Predicted effects of antibody mutations at the surface of a BrnT family toxin

The target was a BrnT family toxin from Sphaerochaeta, possibly a single domain of the full protein, and the binder was an antibody Fv. All structures and binding outcomes described here were computational predictions, and none was measured.

Target sequence: MYTWDPEKSKKNKKKHGFSFEDIADVFDDPNLLDWADWEHSTLEETRYQCIGRHGIYLVIMIAYTDRNGVIRIISAREASPREKKAYYEYEEKRR

Starting antibody: VH: EVQLVESGAEVVKPGASVKMSCKASGYTLTFQPMHWIKQTPGQGLEWIGAIDMVFDDISYTQKFKVKATLTSDKSSSTAYMQLSSLTSEDSAVYFCAREDFEDPDLLVYWGQGTSVTVSS VL: DIVMTQSPASLTVSLGQRATISCRASKSLIYKGNNYLHWYQQRPGQPPKLLIYLASNLESGVPARFNGSGSGTDFTLNIHPVEEEDAATYYCQHMDDDSGTFGSGTKLEIK

Folding the sequences together gives this model.
Amino acid sequence: MYTWDPEKSKKNKKKHGFSFEDIADVFDDPNLLDWADWEHSTLEETRYQCIGRHGIYLVIMIAYTDRNGVIRIISAREASPREKKAYYEYEEKRR
Amino acid sequence: EVQLVESGAEVVKPGASVKMSCKASGYTLTFQPMHWIKQTPGQGLEWIGAIDMVFDDISYTQKFKVKATLTSDKSSSTAYMQLSSLTSEDSAVYFCAREDFEDPDLLVYWGQGTSVTVSS
Amino acid sequence: DIVMTQSPASLTVSLGQRATISCRASKSLIYKGNNYLHWYQQRPGQPPKLLIYLASNLESGVPARFNGSGSGTDFTLNIHPVEEEDAATYYCQHMDDDSGTFGSGTKLEIK
Repeated sequence: MYTWDPEKSKKNKKKHGFSFEDIADVFDDPNLLDWADWEHSTLEETRYQCIGRHGIYLVIMIAYTDRNGVIRIISAREASPREKKAYYEYEEKRR
Repeated sequence: EVQLVESGAEVVKPGASVKMSCKASGYTLTFQPMHWIKQTPGQGLEWIGAIDMVFDDISYTQKFKVKATLTSDKSSSTAYMQLSSLTSEDSAVYFCAREDFEDPDLLVYWGQGTSVTVSS
Repeated sequence: DIVMTQSPASLTVSLGQRATISCRASKSLIYKGNNYLHWYQQRPGQPPKLLIYLASNLESGVPARFNGSGSGTDFTLNIHPVEEEDAATYYCQHMDDDSGTFGSGTKLEIK
């Protein structure tokens, strides 16, 4: 289950070229790599970042929260060249 | 507000090592890469390298591969740089800088700088 | 290895006039349709501050009198109208997946 602020999704599309609807399938990537953001987390709400594929050619970074299995997308962007390289190396190791 | 606080000034002898720290405080994403930059009056800004805590990936400019060692402590949002075999050419101000999630490879947050003076 | 050359090394500009700073890269900085060239301002006694990213985009909070342009190997930072607070050293910078390179710097003085 995914949620987001509709206005943030519009801003994300203007800034990064896609809305949160466009890239929510990244969470279905079997090679998704995620991590908790301890500095921005509370007891009630943990903040995360992840990196994963959208289709064959795009690698996407997502900032989100998870509250009782409901994922709230905060921001999403294409991964930088450095981040893509790291993801591809991770993905290769899993083959 | 994100704030990077660097450790204090160091006066050290030639041949010694120094380890400086850069601690993120306030509202920051712990896993954005931390970069280190050297500044001298004659050479301006020189990028030393970066540490990516998610993938344990460390990059150095070739000039600094032997001179500098980057490490981090994820639990305290602290990055470290150790400089070894110090000479007078290592006397400089050393900045840490961190990316923001929204803008990768952009140095958005900067520490105040750590002054290192190597004196005989 | 990329070499980043700025010109001039220093300049003095009257209040309200235009300052023009050039940055030249030894190879094209275009990657997937974007120019990976950034501009930083460093006022005396302060750390550098990001002004412009990807050649022409103003960072949040940066006044509109700053303008970046150029593509490939040749880039320009324009400041118009120049204000007293703009007295600083300006650096162009290229960052890729394994390295960063700063330009030689341009010191702007206001008369």

The site on the target spanned a set of strands (including W35, R47, Q49, M61 to Y64 and I74 to E78), neighbouring loops (D37, E39, H40 and S80) and helical residues (K15, H16 and much of the stretch from P81 to A86). Residues are numbered sequentially along each chain rather than by an antibody numbering scheme.

In the starting model, heavy-chain CDR-H1 lay along target W35 to H40, and CDR-H2 placed V54 and F55 against largely nonpolar side chains. CDR-H3 set F101 on the target strands and directed acidic residues toward target K15 and R82, while light-chain CDR-L3 met target P81 and R82. Each round was compared with the parent sequence, meaning the best design up to that point.

The first round introduced heavy-chain M53P/E102D, and predicted affinity increased. Position 53 had no stable contact with the target as either residue. The shorter D102 kept the hydrogen bond to target S75 but gave up the salt bridge to K15 and the hydrogen bond to H16. Elsewhere, heavy-chain D52 gained a salt bridge to target R82, and heavy-chain F55 exchanged target L33 for E83. Proline may have settled CDR-H2 into a useful shape, although the mutations were not tested separately. Both were carried forward.

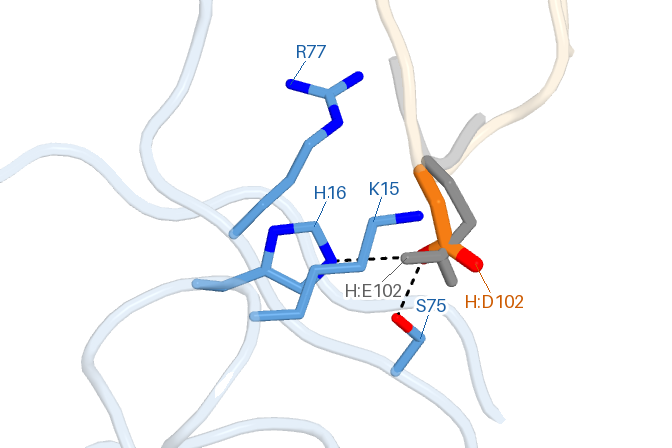
Heavy-chain E102D is shown near target K15, H16, S75 and R77, with the old side chain in gray, the new one in orange and target residues in blue. In every panel, a dashed line is a polar contact in that particular model; the description keeps to bonds found in a majority of the models.

In round 2, heavy-chain V54D/D105Q was predicted to diminish binding greatly. V54 had packed against target W35, whereas aspartate only grazed it, and the hydrogen bond from heavy-chain Q32 to target Q49 disappeared. Neither residue at position 105 made a lasting contact. A carboxylate is costly to strip of water beside an aromatic ring, which made V54D the more plausible cause. The parent sequence was retained.

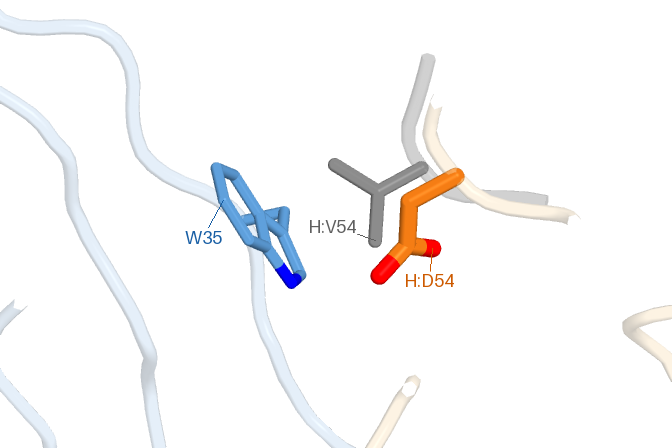
Heavy-chain V54D is shown beside target W35.

Heavy-chain F55L/D102Y, in round 3, gave a much poorer predicted binder and was discarded. In the parent sequence, F55 had rested on target W35, I51, E83 and A86, and D102 had hydrogen-bonded to target S75. The variant could not be placed on the target with confidence, so its contacts offered no explanation and could not distinguish the smaller hydrophobe at 55 from the bulkier ring at 102.

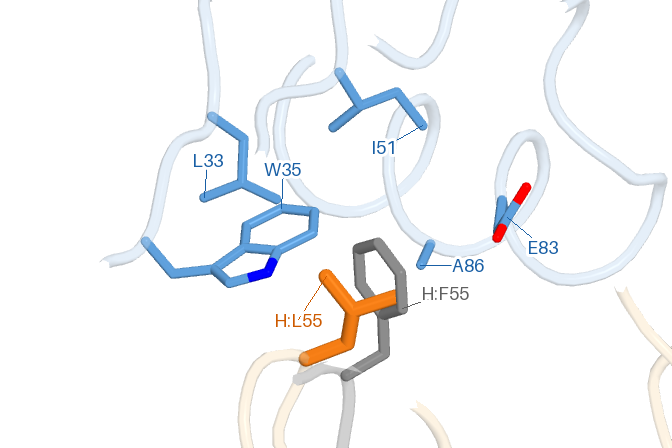
Heavy-chain F55L is shown among target L33, W35, I51, E83 and A86.

Round 4 tested heavy-chain Y27A/V54Y, which was far less likely to bind, by the model. Y27 had both packed on and hydrogen-bonded to target R47, and alanine preserved neither interaction. Y54 still lay against target W35, as valine had. The loss could have reflected the missing side chain at 27, the added bulk at 54 or both. Neither mutation was kept.

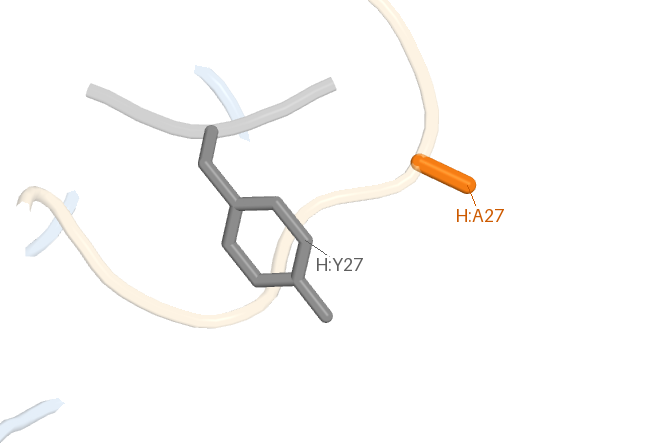
Heavy-chain Y27A is shown with the old binder laid onto the new pose, with no target residue near enough to be drawn.

For heavy-chain T28P/F101Y in round 5, the predicted effect was strongly negative, and the parent sequence stood. T28 had only brushed target D37 and H40. F101, however, had nestled among target Q49, M61, I62, A63 and S75 and against R77, to which it also made a backbone hydrogen bond. No reliable bound arrangement emerged for the variant. The added hydroxyl may have been hard to accommodate in such close surroundings, or proline may have distorted CDR-H1.

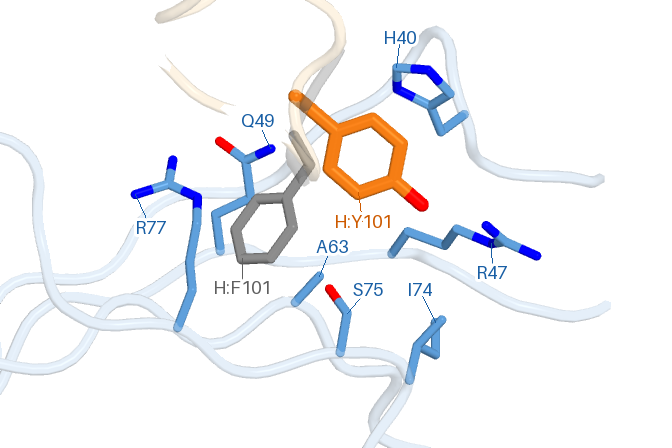
Heavy-chain F101Y is shown with nearby target residues, including Q49, A63, I74, S75 and R77.

With heavy-chain T28Q/V54M/F55K in round 6, predicted affinity fell sharply. Q28 gained packing and a backbone hydrogen bond at target H40, and M54 stayed on target W35. K55 kept only target A86 from the patch that phenylalanine had covered, and light-chain D97 lost its hydrogen bond to the backbone of target R82. A flexible, charged residue probably suited this largely nonpolar patch poorly, although its effect was not isolated. The variant was set aside.

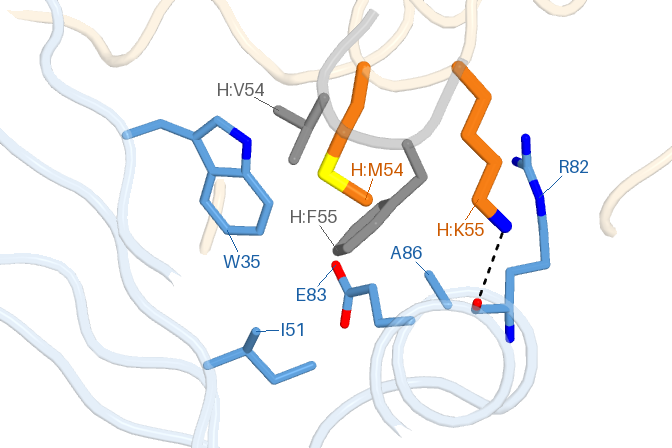
Heavy-chain F55K and V54M are shown with target W35, I51, R82, E83 and A86.

Round 7, heavy-chain G26Y/T28S, left predicted binding about the same. The backbone hydrogen bond from G26 to target H40 gave way to a glancing contact by tyrosine, while S28 remained as marginal to target D37 and H40 as threonine had been. The salt bridge between heavy-chain D52 and target R82 also vanished. Neither lost interaction appeared essential, and the parent sequence was unchanged.

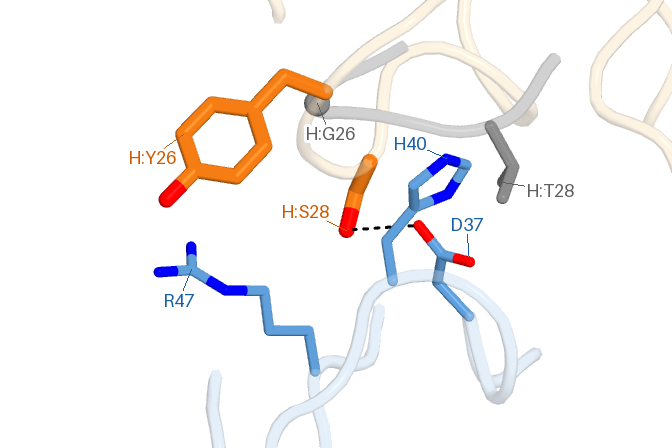
Heavy-chain T28S and G26Y are shown near target D37, H40 and R47, with the old binder laid onto the new pose.

Heavy-chain G26D/F55A/F101K followed in round 8 and was much less likely to bind, by the model. The mutations affected the backbone contact with target H40, the packing around target W35 and the aromatic contact with the strands, and the resulting complex was too uncertain to interpret. Chemically, alanine would cover little of the surface that F55 had, and lysine would bring a positive charge close to target M61 and R77. None of these mutations was adopted.

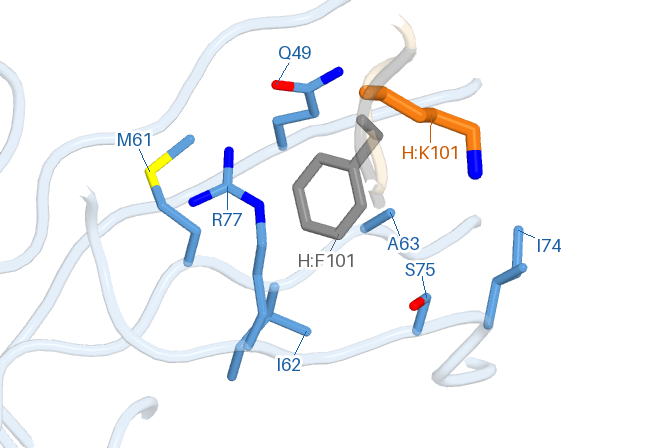
Heavy-chain F101K is shown among target Q49, M61, I62, A63, I74, S75 and R77, with the variant laid onto the earlier design's pose.

In round 9, the predicted effect of heavy-chain Y27R/D52S/D105R was roughly neutral. R27 replaced the tyrosine's contacts at target R47 with a backbone hydrogen bond to H40. S52 lost the salt bridge to target R82, and R105 just reached target P81. Meanwhile, light-chain K32 gained a salt bridge to target E78, and light-chain D97 a backbone hydrogen bond to target R82. These gains may have offset the losses, and tyrosine was evidently not indispensable at 27. The parent sequence was kept.

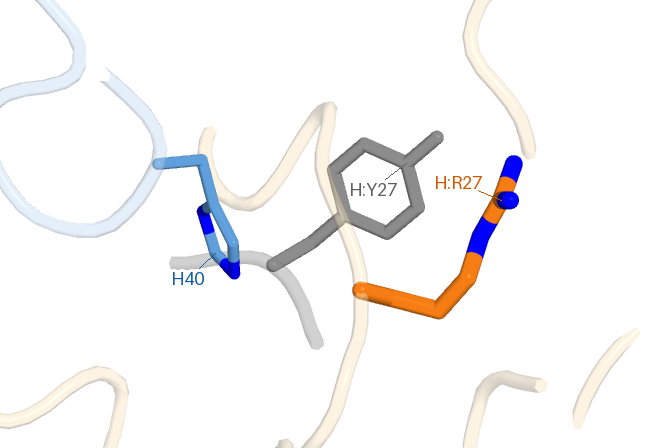
Heavy-chain Y27R is shown beside target H40, with the old binder laid onto the new pose.

Round 10 combined heavy-chain F55L/D105W, which was predicted to boost binding. L55 gave up target I51 but retained W35, E83 and A86 and added R82. Where D105 had made no persistent contact, tryptophan packed on target P81, a favorable pairing of an aromatic face with a proline ring. Salt bridges also formed from light-chain K32 to target E78 and from light-chain D97 to target R82. Because leucine was accommodated here, D102Y became the likelier cause of the round 3 result. Both mutations entered the parent sequence.

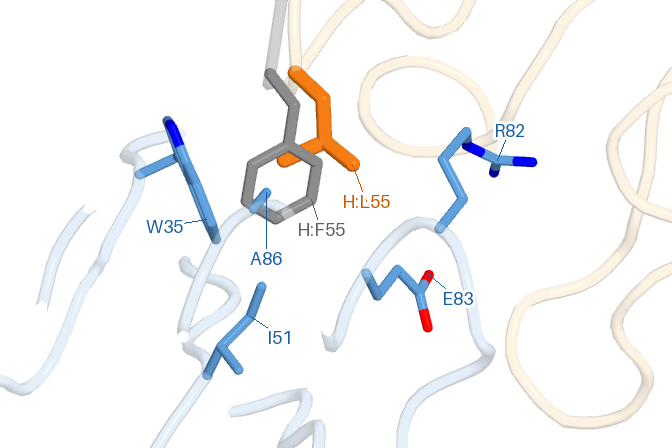
Heavy-chain F55L is shown with target W35, I51, R82, E83 and A86.

Predicted affinity was essentially unchanged by heavy-chain V54T/D102E in round 11. Threonine, similar in shape to valine, kept the packing on target W35 and added a backbone hydrogen bond to it. E102 held target S75 and reached H16 again. The extra hydrogen bonds brought no net predicted benefit, perhaps because they merely replaced bonds to water, and the mutations were not carried forward.

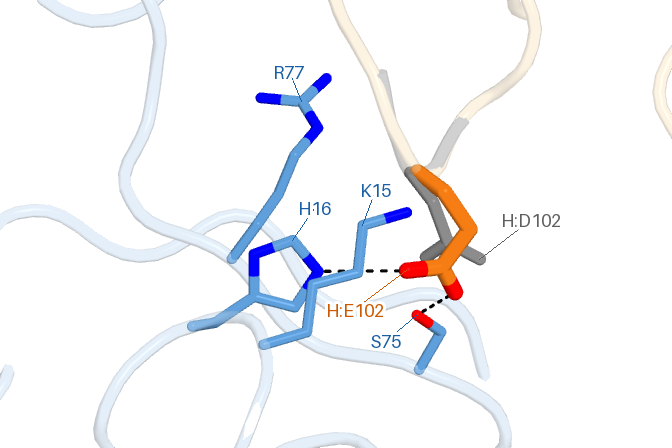
Heavy-chain D102E is shown near target K15, H16, S75 and R77.

Heavy-chain L29T/D57Y/E99S, in round 12, produced a better predicted binder. Positions 29 and 99 had no stable target contacts before or after. D57 had packed against target R82 and formed a salt bridge with it, and tyrosine kept the packing without the charge. Light-chain D98 now made a salt bridge to R82 while light-chain D97 lost its own and gained a hydrogen bond to target S80. Heavy-chain T30 also gained a hydrogen bond to target H40. An aromatic ring can sit well against arginine, and removing acids may have eased repulsion within the antibody, but no single mutation could be credited. The variant became the parent sequence.

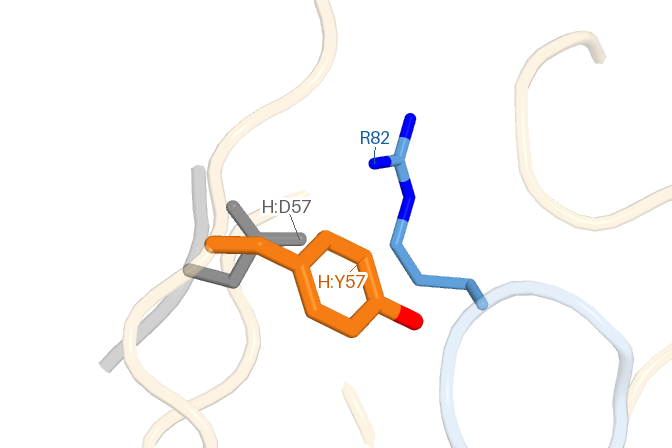
Heavy-chain D57Y is shown beside target R82.

In round 13, heavy-chain F101L/D102E caused a large drop in predicted affinity. L101 retained the backbone hydrogen bond to target R77 but none of the phenylalanine's packing on the strands. E102 lost the hydrogen bond to target S75 and only skimmed its neighbours. Heavy-chain T30 and Q32 also lost contacts with target D37, H40 and Q49. Since glutamate at 102 had been tolerated earlier, the loss of the ring at 101 was the probable cause. The variant was rejected.

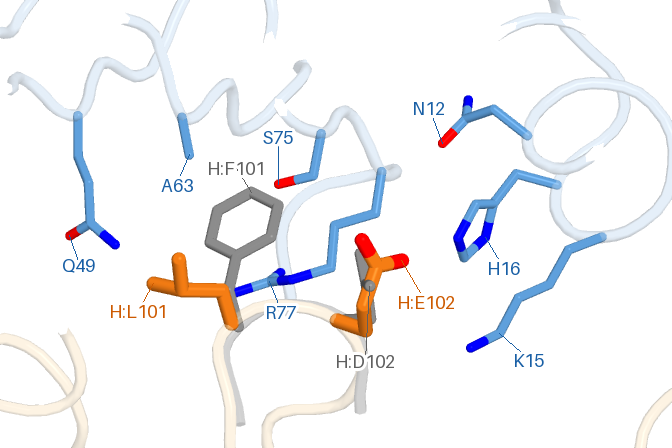
Heavy-chain F101L and D102E are shown with target N12, K15, H16, Q49, A63, S75 and R77.

Round 14 introduced heavy-chain G26K/V54I, and the predicted effect was negative. I54 still packed on target W35, but K26 lost the backbone hydrogen bond to target H40, and heavy-chain T30 detached from target D37 and H40. That bond at 26 had been lost without penalty in round 7, so the wider loosening of CDR-H1 or the extra bulk at 54 may have mattered more. The parent sequence remained in place.

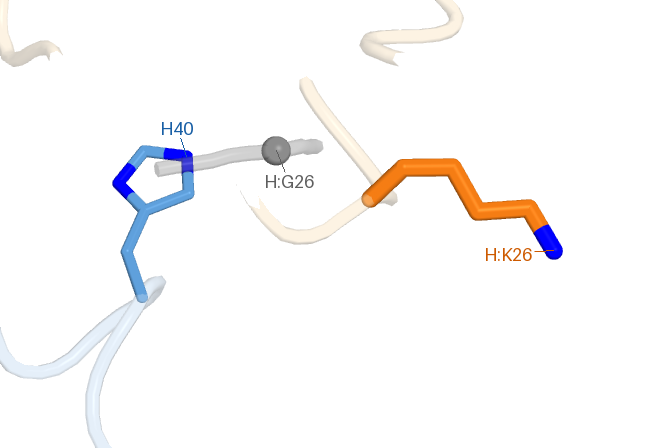
Heavy-chain G26K is shown beside target H40.

Heavy-chain G26D/W105P, in round 15, was predicted to diminish binding severely. D26 made only a slight contact with target H40, although heavy-chain S25 took over the backbone hydrogen bond. Proline lost the packing that W105 had made on target S80 and P81, and the salt bridge from light-chain K32 to target E78 broke. The result was consistent with a useful role for tryptophan, but proline could also have reshaped CDR-H3, and D26 may have contributed. Neither mutation was retained.

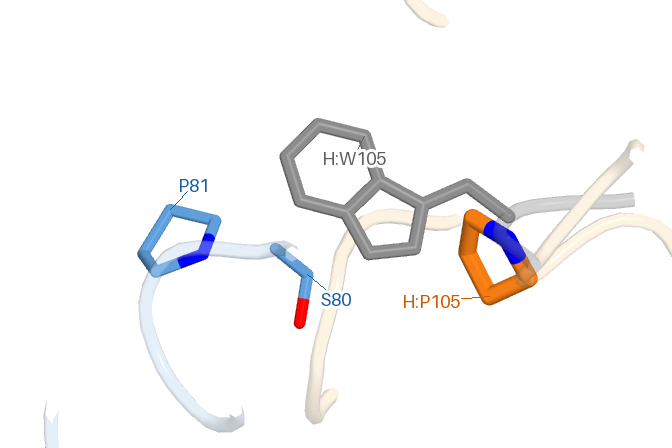
Heavy-chain W105P is shown near target S80 and P81.

The best design overall was that of round 12, which carried heavy-chain L29T/M53P/F55L/D57Y/E99S/E102D/D105W and an unchanged light chain. It was a far better predicted binder than the starting antibody, and its interface was modelled with confidence.

Final antibody: VH: EVQLVESGAEVVKPGASVKMSCKASGYTTTFQPMHWIKQTPGQGLEWIGAIDPVLDYISYTQKFKVKATLTSDKSSSTAYMQLSSLTSEDSAVYFCARSDFDDPWLLVYWGQGTSVTVSS VL: DIVMTQSPASLTVSLGQRATISCRASKSLIYKGNNYLHWYQQRPGQPPKLLIYLASNLESGVPARFNGSGSGTDFTLNIHPVEEEDAATYYCQHMDDDSGTFGSGTKLEIK

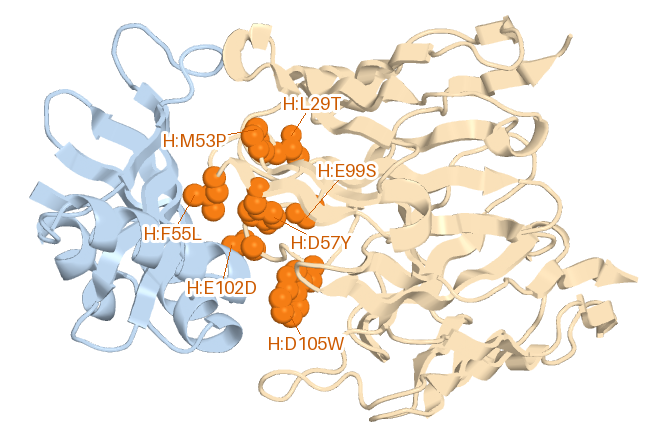
The whole final complex is shown with the target in pale blue, the binder in pale orange and the side chains that differ from the start as orange spheres.

Taken together, the predictions favored an interface built on close packing with polar contacts around it, although mutations were always tested in groups. Heavy-chain F101 on the target strands appeared central, since every variant with tyrosine, lysine or leucine there was a far poorer predicted binder. The surface around target W35 suited a small branched residue at heavy-chain 54 (valine or threonine) and a sizeable hydrophobe at 55 (leucine or phenylalanine). Target S80 and P81 suited tryptophan at heavy-chain 105, and target R82 suited heavy-chain Y57 together with acidic light-chain D97 and D98. Near target S75 and K15, the favored designs kept acids at heavy-chain 102 and 103, while heavy-chain G26, Y27, T30, F31 and Q32 held the edge around target D37, H40 and Q49. The predictions argued against replacing heavy-chain F101, adding charge or bulk at 54, placing lysine or alanine at 55, and using tyrosine at 102, proline at 105 or a charged residue at 26.